User: The target is a periplasmic protein from Campylobacter, and the binder is a nanobody.

Target sequence: MSDEYIISGFLTICLVIASYQAYKVYKKEIEYQKIHENALITMYKTTNKIDNKTKHKAKCDALSPYAVDVSFSDEKIAEEVLKNPYGFNFLVDLEYYKNDKNKIILYRIFNIKDKISLE

Starting nanobody: QVQLQESGGGLVQAGGSLRLSCTTSGRTSSIRLVSWFRQAPGEEREFVGAINLGTGNTYYADSVKGRFTISRDNAKNTFYLQMNSLKTEDTAVYYCAALARVPDGYRYVGFQYWGQGTQVTVSS

Predicted starting complex, target first:
């Protein structure tokens, strides 16, 4: 009886600690991974100096003064943007991620709302 | 060169309505997108809504969907933001901004033209 009660109390404390740690990780992930809807972006092309492959970046003045690496939520979105990336600004919904120095390092585009021709 | 001027701001009771105007002049045929932004003291500038001049499509922030409507009057070179069911959290300086066509060889642009802003104050 007392040993069972002591073991049960220890397991309860461990579960509370584990749940709190999971909550802290979850809350930190949400804080760093933010959604920005209706972002106006401009696409840029760079060349990776190591492998000479084309690398795509985007600039969004509402979020950052510099061009940032871009990823896409799926291939259809990537194809739509990349088939003519420099003739348009795009109105998109995106997620953005920051590094330890509070600098945005990635935009992940998950919805294209509009394409605005600049020509 | 494009110039933008907001008007129509003022003091309104919560639940009330207000219509802002953005009058454009200069090379207005170059404008492709008109957007409304707002900024409350101590906060970052927030997107409110936009209208694509080529398609007529409109877009809104979730916080204003169903309450705010963007429209245009081509004869007056004027864009409107109709704000209904106003809340105290809508209190801000409202700006209109324009994205315009750029010459070949220019790299990137954000909104190139901005108005001076008009204050909207919603009291309870």
């Amino acid at each position: 009886m007392s040993d069972e009660y002591i073991i049960s109390g220890f397991l309860t404390i461990c579960l509370v600690i584990a749940s709190y740690q999971a909550y802290k990780v979850y809350k930190k992930e949400i804080e760093y991974q933010k959604i920005h809807e209706n972002a106006l972006i401009t696409m840029y092309k760079t060349t990776n100096k190591i492998d000479n492959k084309t690398k795509h970046k985007a600039k969004c003045d509402a979020l950052s003064p510099y061009a940032v690496d871009v990823s896409f939520s799926d291939e259809k979105i990537a194809e739509e943007v990349l088939k003519n990336p420099y003739g348009f600004n795009f109105l998109v919904d995106l997620e953005y991620y920051k590094n330890d120095k509070n600098k945005i390092i990635l935009y992940r585009i998950f919805n294209i709302k509009d394409k605005i021709s600049l020509e | 060169q494009v110039q933008l001027q907001e008007s129509g701001g003022g003091l309104v009771q919560a639940g009330g309505s207000l219509r802002l105007s953005c009058t454009t002049s200069g090379r207005t045929s170059s404008i492709r997108l008109v957007s409304w932004f707002r900024q409350a003291p101590g906060e970052e500038r927030e997107f409110v809504g936009a209208i694509n001049l080529g398609t007529g499509n409109t877009y809104y922030a979730d916080s204003v969907k169903g309450r705010f409507t963007i429209s245009r009057d081509n004869a007056k070179n004027t864009f409107y933001l109709q704000m209904n069911s106003l809340k105290t959290e809508d209190t801000a300086v409202y700006y209109c901004a324009a994205l315009a066509r750029v010459p070949d060889g220019y790299r990137y642009v954000g909104f190139q033209y901005w108005g001076q802003g008009t204050q909207v104050t919603v009291s309870s």

What site does the nanobody face?

Advisor: The site lies mostly on strands. Target residues L40, L91 and I116 offer a hydrophobic surface, with L118 in an adjoining loop and the acidic D114 and E119 nearby. Numbering runs sequentially along each chain, without an antibody scheme. All structures and binding changes here are computational predictions, not observations.

User: What happens with R32L and L33I together?

Advisor: Both mutations lie in CDR1. Binder R32 and L33 rest against target I116, and R32 also hydrogen-bonds to the backbone of target E119. Predicted affinity falls sharply, so the starting nanobody remains the working design. The variant has no reliable placement on the target. Leucine cannot make arginine's side-chain hydrogen bond, which may matter, but either mutation could be responsible.

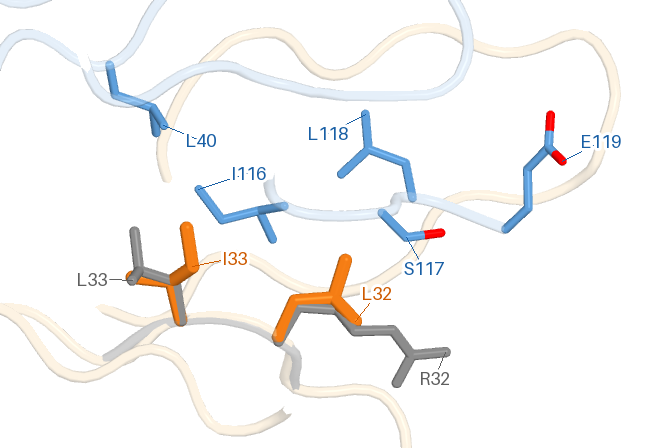
R32L and L33I overlaid on the earlier pose, with old side chains gray, new ones orange, and target residues including I116 and E119 blue. In every panel, a dashed line is a polar contact in that particular model; the discussion ignores those that don't recur across predictions.

User: What about R32N with G110Y?

Advisor: This replaces the same arginine along with G110 in CDR3, which grazes target D61. The modelled interaction gets much weaker, and neither mutation is kept. No dependable complex emerges. Asparagine may be too short to reach the target backbone, or tyrosine too large for the glycine's space.

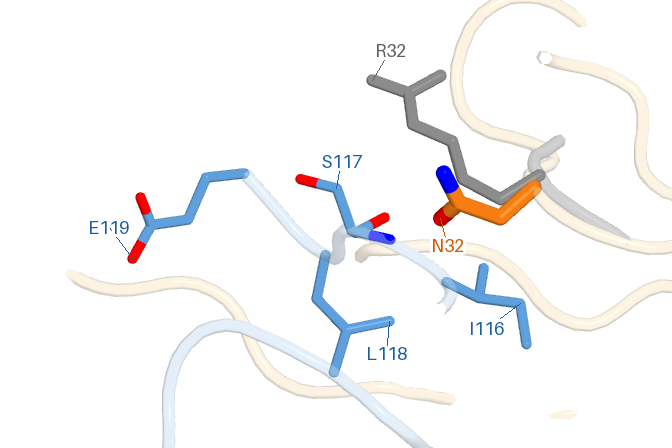
R32N overlaid on the earlier pose, near target I116, S117, L118 and E119.

User: How does Y108E fare?

Advisor: Y108 in CDR3 makes only glancing contact with target T42. Predicted affinity is essentially unchanged, and the working design keeps tyrosine. Glutamate brushes T42 just as lightly, suggesting that this position contributes little.

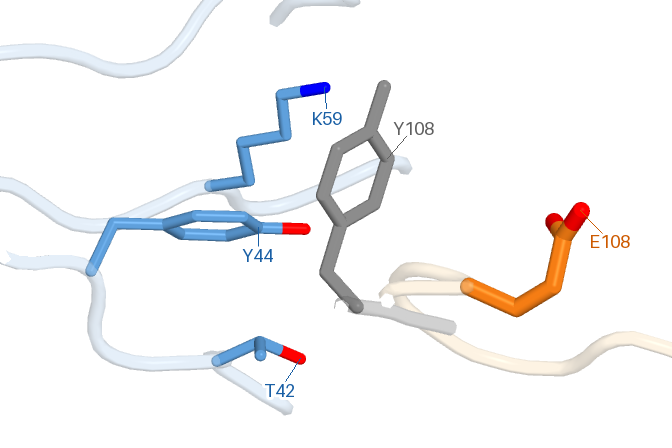
Y108E beside target T42, Y44 and K59.

User: And L99I?

Advisor: L99 in CDR3 nestles among target L40, N89, I116 and L118. The predicted effect is strongly negative, so leucine stays. The model cannot place this variant with confidence. Isoleucine is equally large and also hydrophobic, but it branches closer to the backbone, so shape probably matters here.

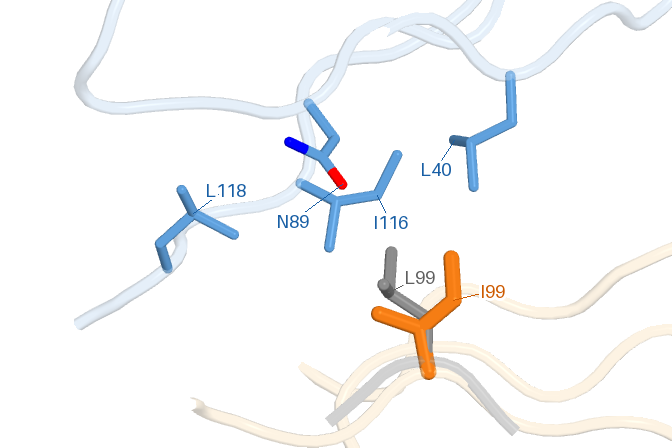
L99I among target L40, N89, I116 and L118.

User: What does L99F with R107L do?

Advisor: It changes that same leucine plus R107 in CDR3, which skims target T42 and Y44. By the model, this variant is far less likely to bind, and it is set aside. Its position on the target is uncertain. A rigid ring may crowd the space that leucine fills, though R107L could contribute too.

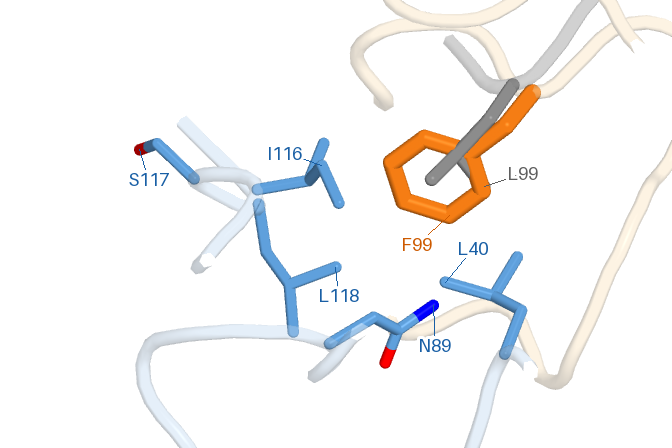
L99F with target L40, N89, I116 and L118.

User: How about L99N with Y108F?

Advisor: Binder L99 sits in its largely hydrophobic cluster, while Y108 just reaches target T42. Predicted affinity falls, and the working design stands. Binder N99 lies against target L40 but loses leucine's other contacts, while F108 makes a backbone hydrogen bond to target T42. The lost nonpolar packing is the likelier cause, although the mutations are not separated.

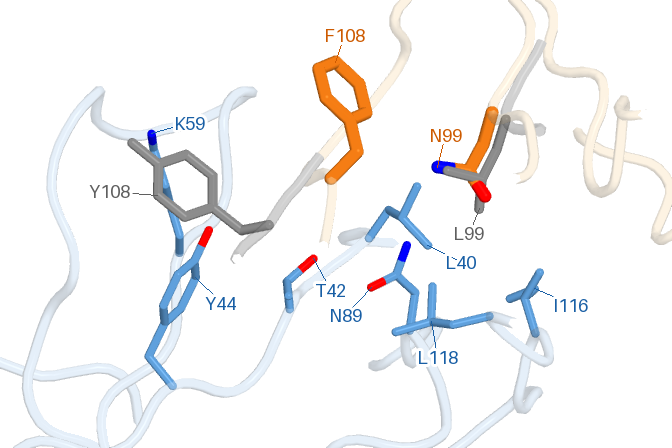
L99N and Y108F with target residues including L40, T42, I116 and L118.

User: What does L99W do alone?

Advisor: It puts the largest side chain where leucine meets target L40, N89, I116 and L118. The modelled interaction weakens greatly, and L99 is retained. No trustworthy arrangement is found. Together with the other replacements, this suggests a space suited to leucine's particular size and shape.

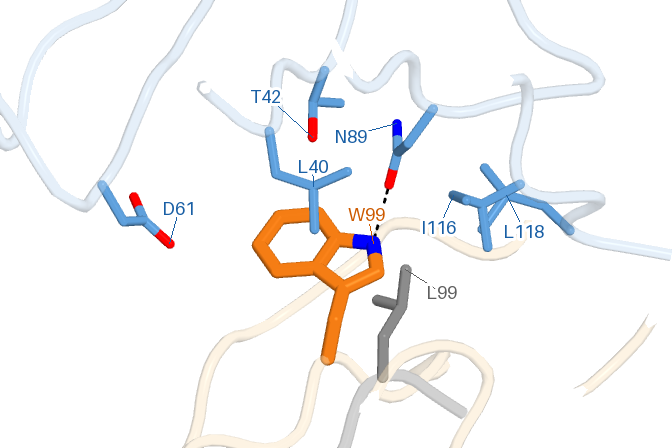
L99W with target residues including L40, N89, I116 and L118.

User: What comes of L33N with Y108D?

Advisor: Binder L33 leans on target I116, and Y108 lightly touches target T42. Predicted affinity rises, and both mutations enter the working design. N33 still meets I116, while D108 has no persistent target contact.

The nanobody also shifts. Its framework F37 now meets target A62, and its N52 and R101 hydrogen-bond to the backbones of target K115 and L118, respectively. In exchange, binder R32 loses its packing against target I116, binder N52 its packing against target D114, and binder Y59 its bond to the target K113 backbone. The gain may come from this resettling, and neither mutation can be credited alone.

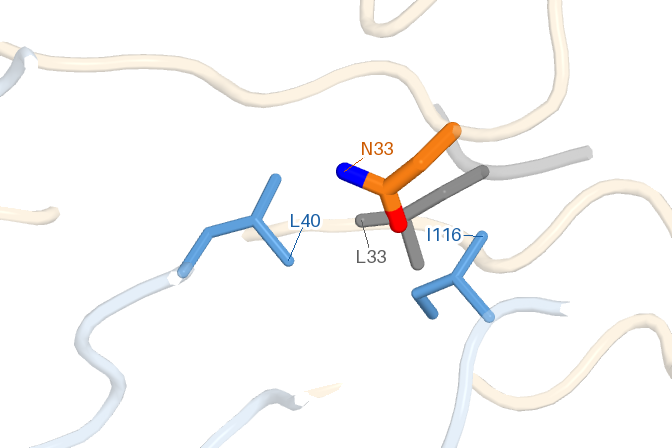
L33N beside target L40 and I116.

User: What about R32I on that design?

Advisor: Binder R32 now only brushes target I116, S117 and E119. Predicted affinity drops steeply, so arginine stays. The variant finds no convincing placement. Those light contacts do not explain so large a loss, but a long, positive side chain may suit the target's acidic chain end.

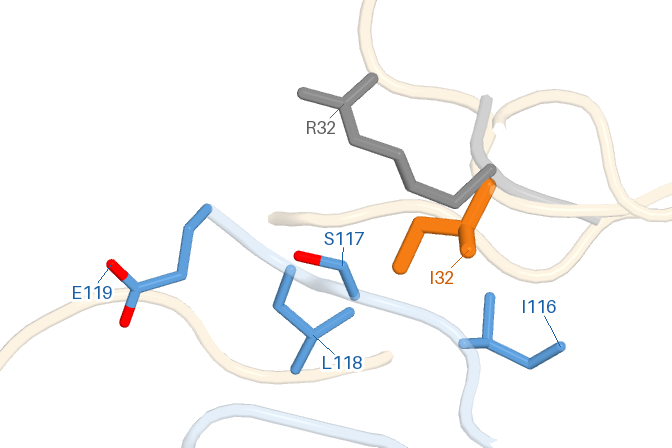
R32I overlaid on the earlier pose, near target I116, S117, L118 and E119.

User: And R101K with G110D?

Advisor: In CDR3, R101 hydrogen-bonds to the backbone of target L118, and G110 grazes target T42, N89 and L118. The predicted effect is heavily negative, and neither mutation carries forward. The complex is too uncertain to read contacts from. Lysine may fail to reproduce arginine's bonding geometry, or aspartate may force a charge into a tight space.

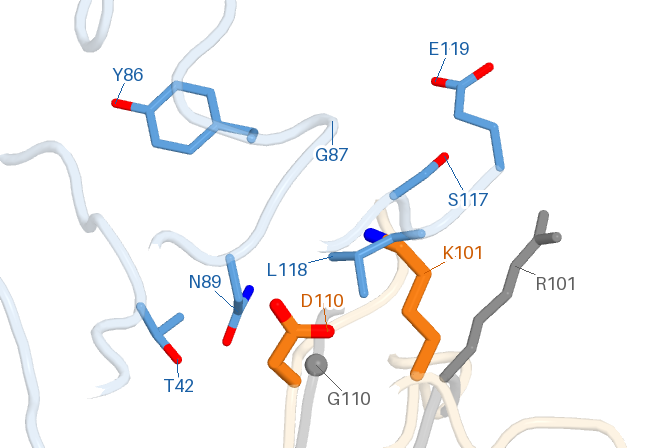
R101K and G110D overlaid on the earlier pose, near target residues including T42, N89 and L118.

User: What happens with N33F?

Advisor: N33 in CDR1 rests against target I116 alone. The modelled interaction gets stronger, and F33 joins the working design. The ring reaches target L40 and L91 as well as I116, although binder N52 loses its bond to the target K115 backbone. Covering more of the hydrophobic surface plausibly outweighs that loss.

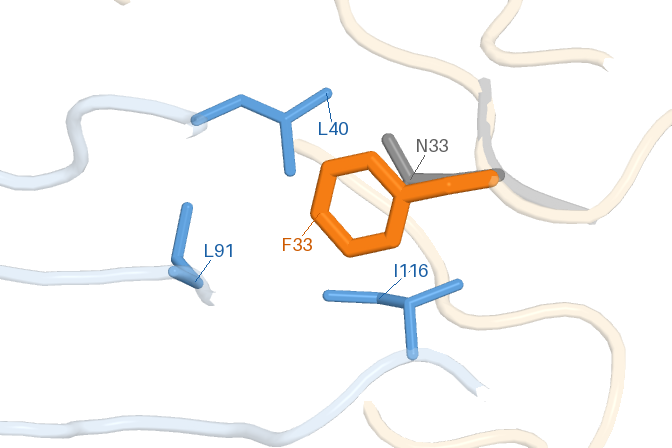
N33F with target L40, L91 and I116.

User: How does N52W fare?

Advisor: N52 in CDR2 hydrogen-bonds to target D114. The model makes this variant much less likely to bind, so asparagine remains. The nanobody adopts a different pose, with W52 against target Y26, E29 and Q33 and hydrogen-bonded to that glutamine. The bulky ring probably cannot fit where the small amide sits, so these new contacts reflect displacement from the site.

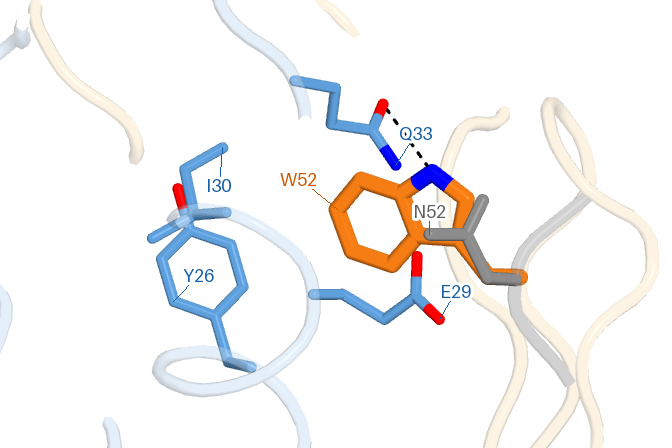
N52W with the earlier binder overlaid, near target Y26, E29, I30 and Q33.

User: What does G110A do?

Advisor: It adds a methyl group where the binder's glycine skims target T42, N89 and L118. Predicted affinity falls, and glycine is kept. A110 presses against target L118 and binder E44 gains a salt bridge with target K98, but binder R107 loses its packing against target Y86. Even a methyl may nudge CDR3 or restrict a backbone shape that glycine allows.

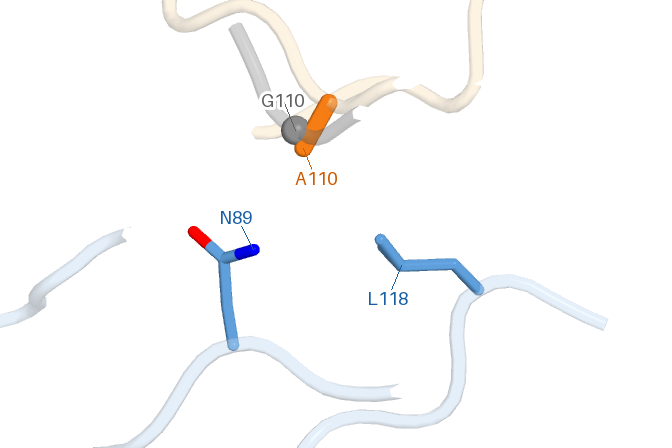
G110A beside target N89 and L118.

User: What about R32K with Y106D?

Advisor: In the working design, R32 hydrogen-bonds to the backbone of target E119, while Y106 in CDR3 has no lasting target contact. The predicted effect is about neutral, and the working design stays as it is. K32 makes the same bond, and D106 likewise finds no steady partner. This fits the idea that position 32 needs a long, positive hydrogen-bond donor.

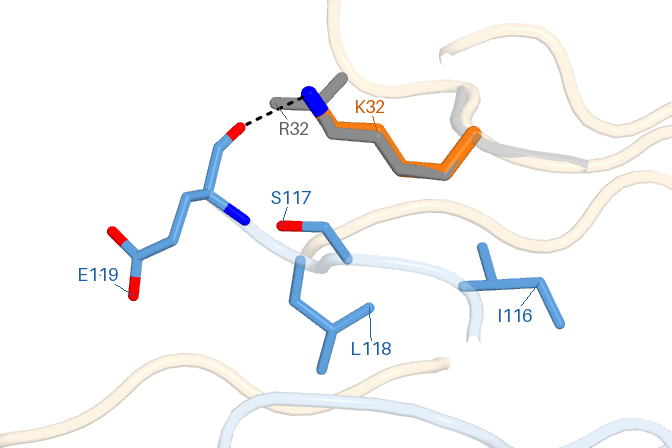
R32K near target I116, S117, L118 and E119.

User: And G110R?

Advisor: Binder G110 lies just within reach of target T42, N89 and L118. The modelled interaction becomes far weaker, so the mutation is dropped. R110 only grazes target T42, Y86 and L118, and binder R101 loses its bond to the L118 backbone. The long side chain seems to disturb the loop while adding little of its own.

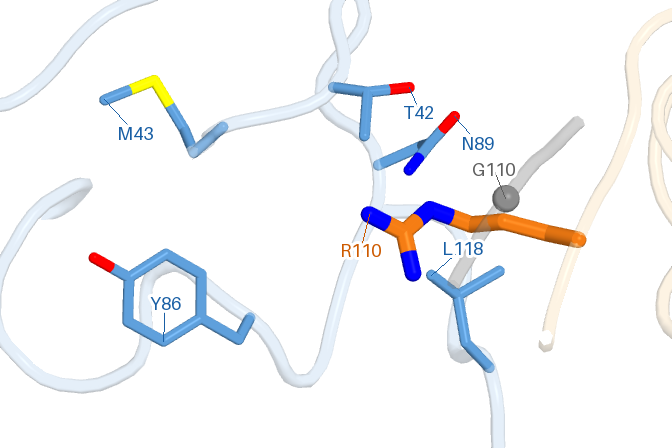
G110R with target residues including T42, Y86, N89 and L118.

User: What comes of F33M with R101V?

Advisor: Binder F33 covers target L40, L91 and I116, while binder R101 lies against target L118 and bonds to its backbone. Predicted affinity goes down, and neither mutation is adopted. M33 keeps L40 and I116 but misses L91, and V101 touches L118 without the hydrogen bond. Either loss could explain the decline, which occurs despite a new salt bridge between binder E44 and target K98.

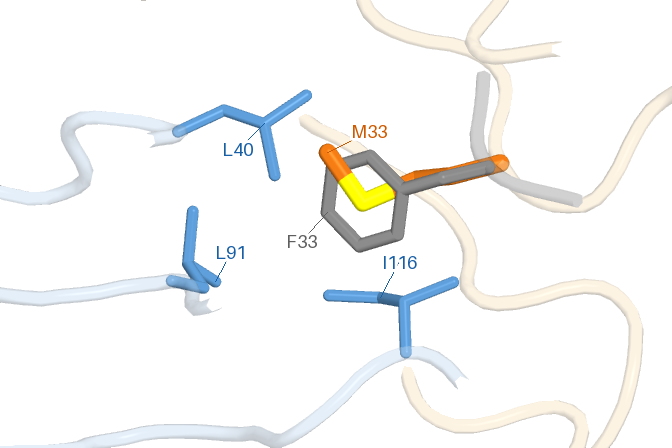
F33M with target L40, L91 and I116.

User: Which design comes out best overall?

Advisor: It is the working design with L33F and Y108D relative to the start, reached by way of N33. Its predicted affinity is far higher than the starting nanobody's, and its interface is modelled with confidence.

Final sequence: QVQLQESGGGLVQAGGSLRLSCTTSGRTSSIRFVSWFRQAPGEEREFVGAINLGTGNTYYADSVKGRFTISRDNAKNTFYLQMNSLKTEDTAVYYCAALARVPDGYRDVGFQYWGQGTQVTVSS

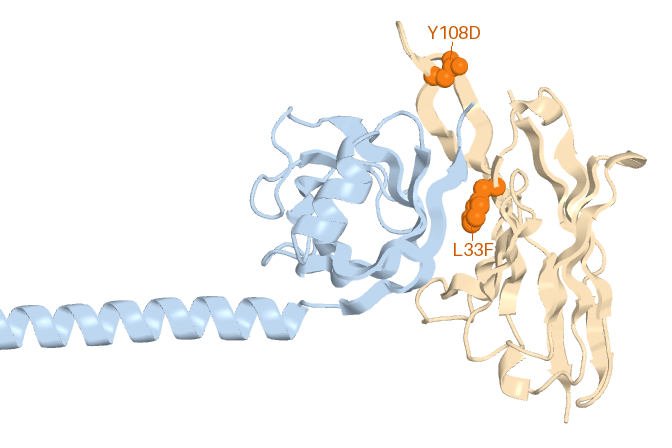
The whole final complex, with the target pale blue, the binder pale orange, and the side chains of L33F and Y108D as orange spheres.

User: What does this target want from a binder?

Advisor: The predictions favor a closely fitted hydrophobic center, with phenylalanine at binder position 33 over target L40, L91 and I116, and leucine at binder position 99 against target L40, N89 and I116.

Around it, they favor hydrogen-bond donors. Arginine or lysine at binder position 32 reaches the target E119 backbone, and the compact binder N52 bonds to target D114. Binder R101 bonds to the target L118 backbone, though no variant isolates its contribution. Other binder contacts include Y59 with target L91 and D114, R107 with target Y86, and framework E44 with target K34 and Y96. Binder positions 106 and 108 appear to tolerate acidic side chains.

The predictions argue against reshaping or enlarging the binder's L99, putting a shorter, uncharged residue at 32, placing a bulky ring at 52, or adding even a small side chain to G110.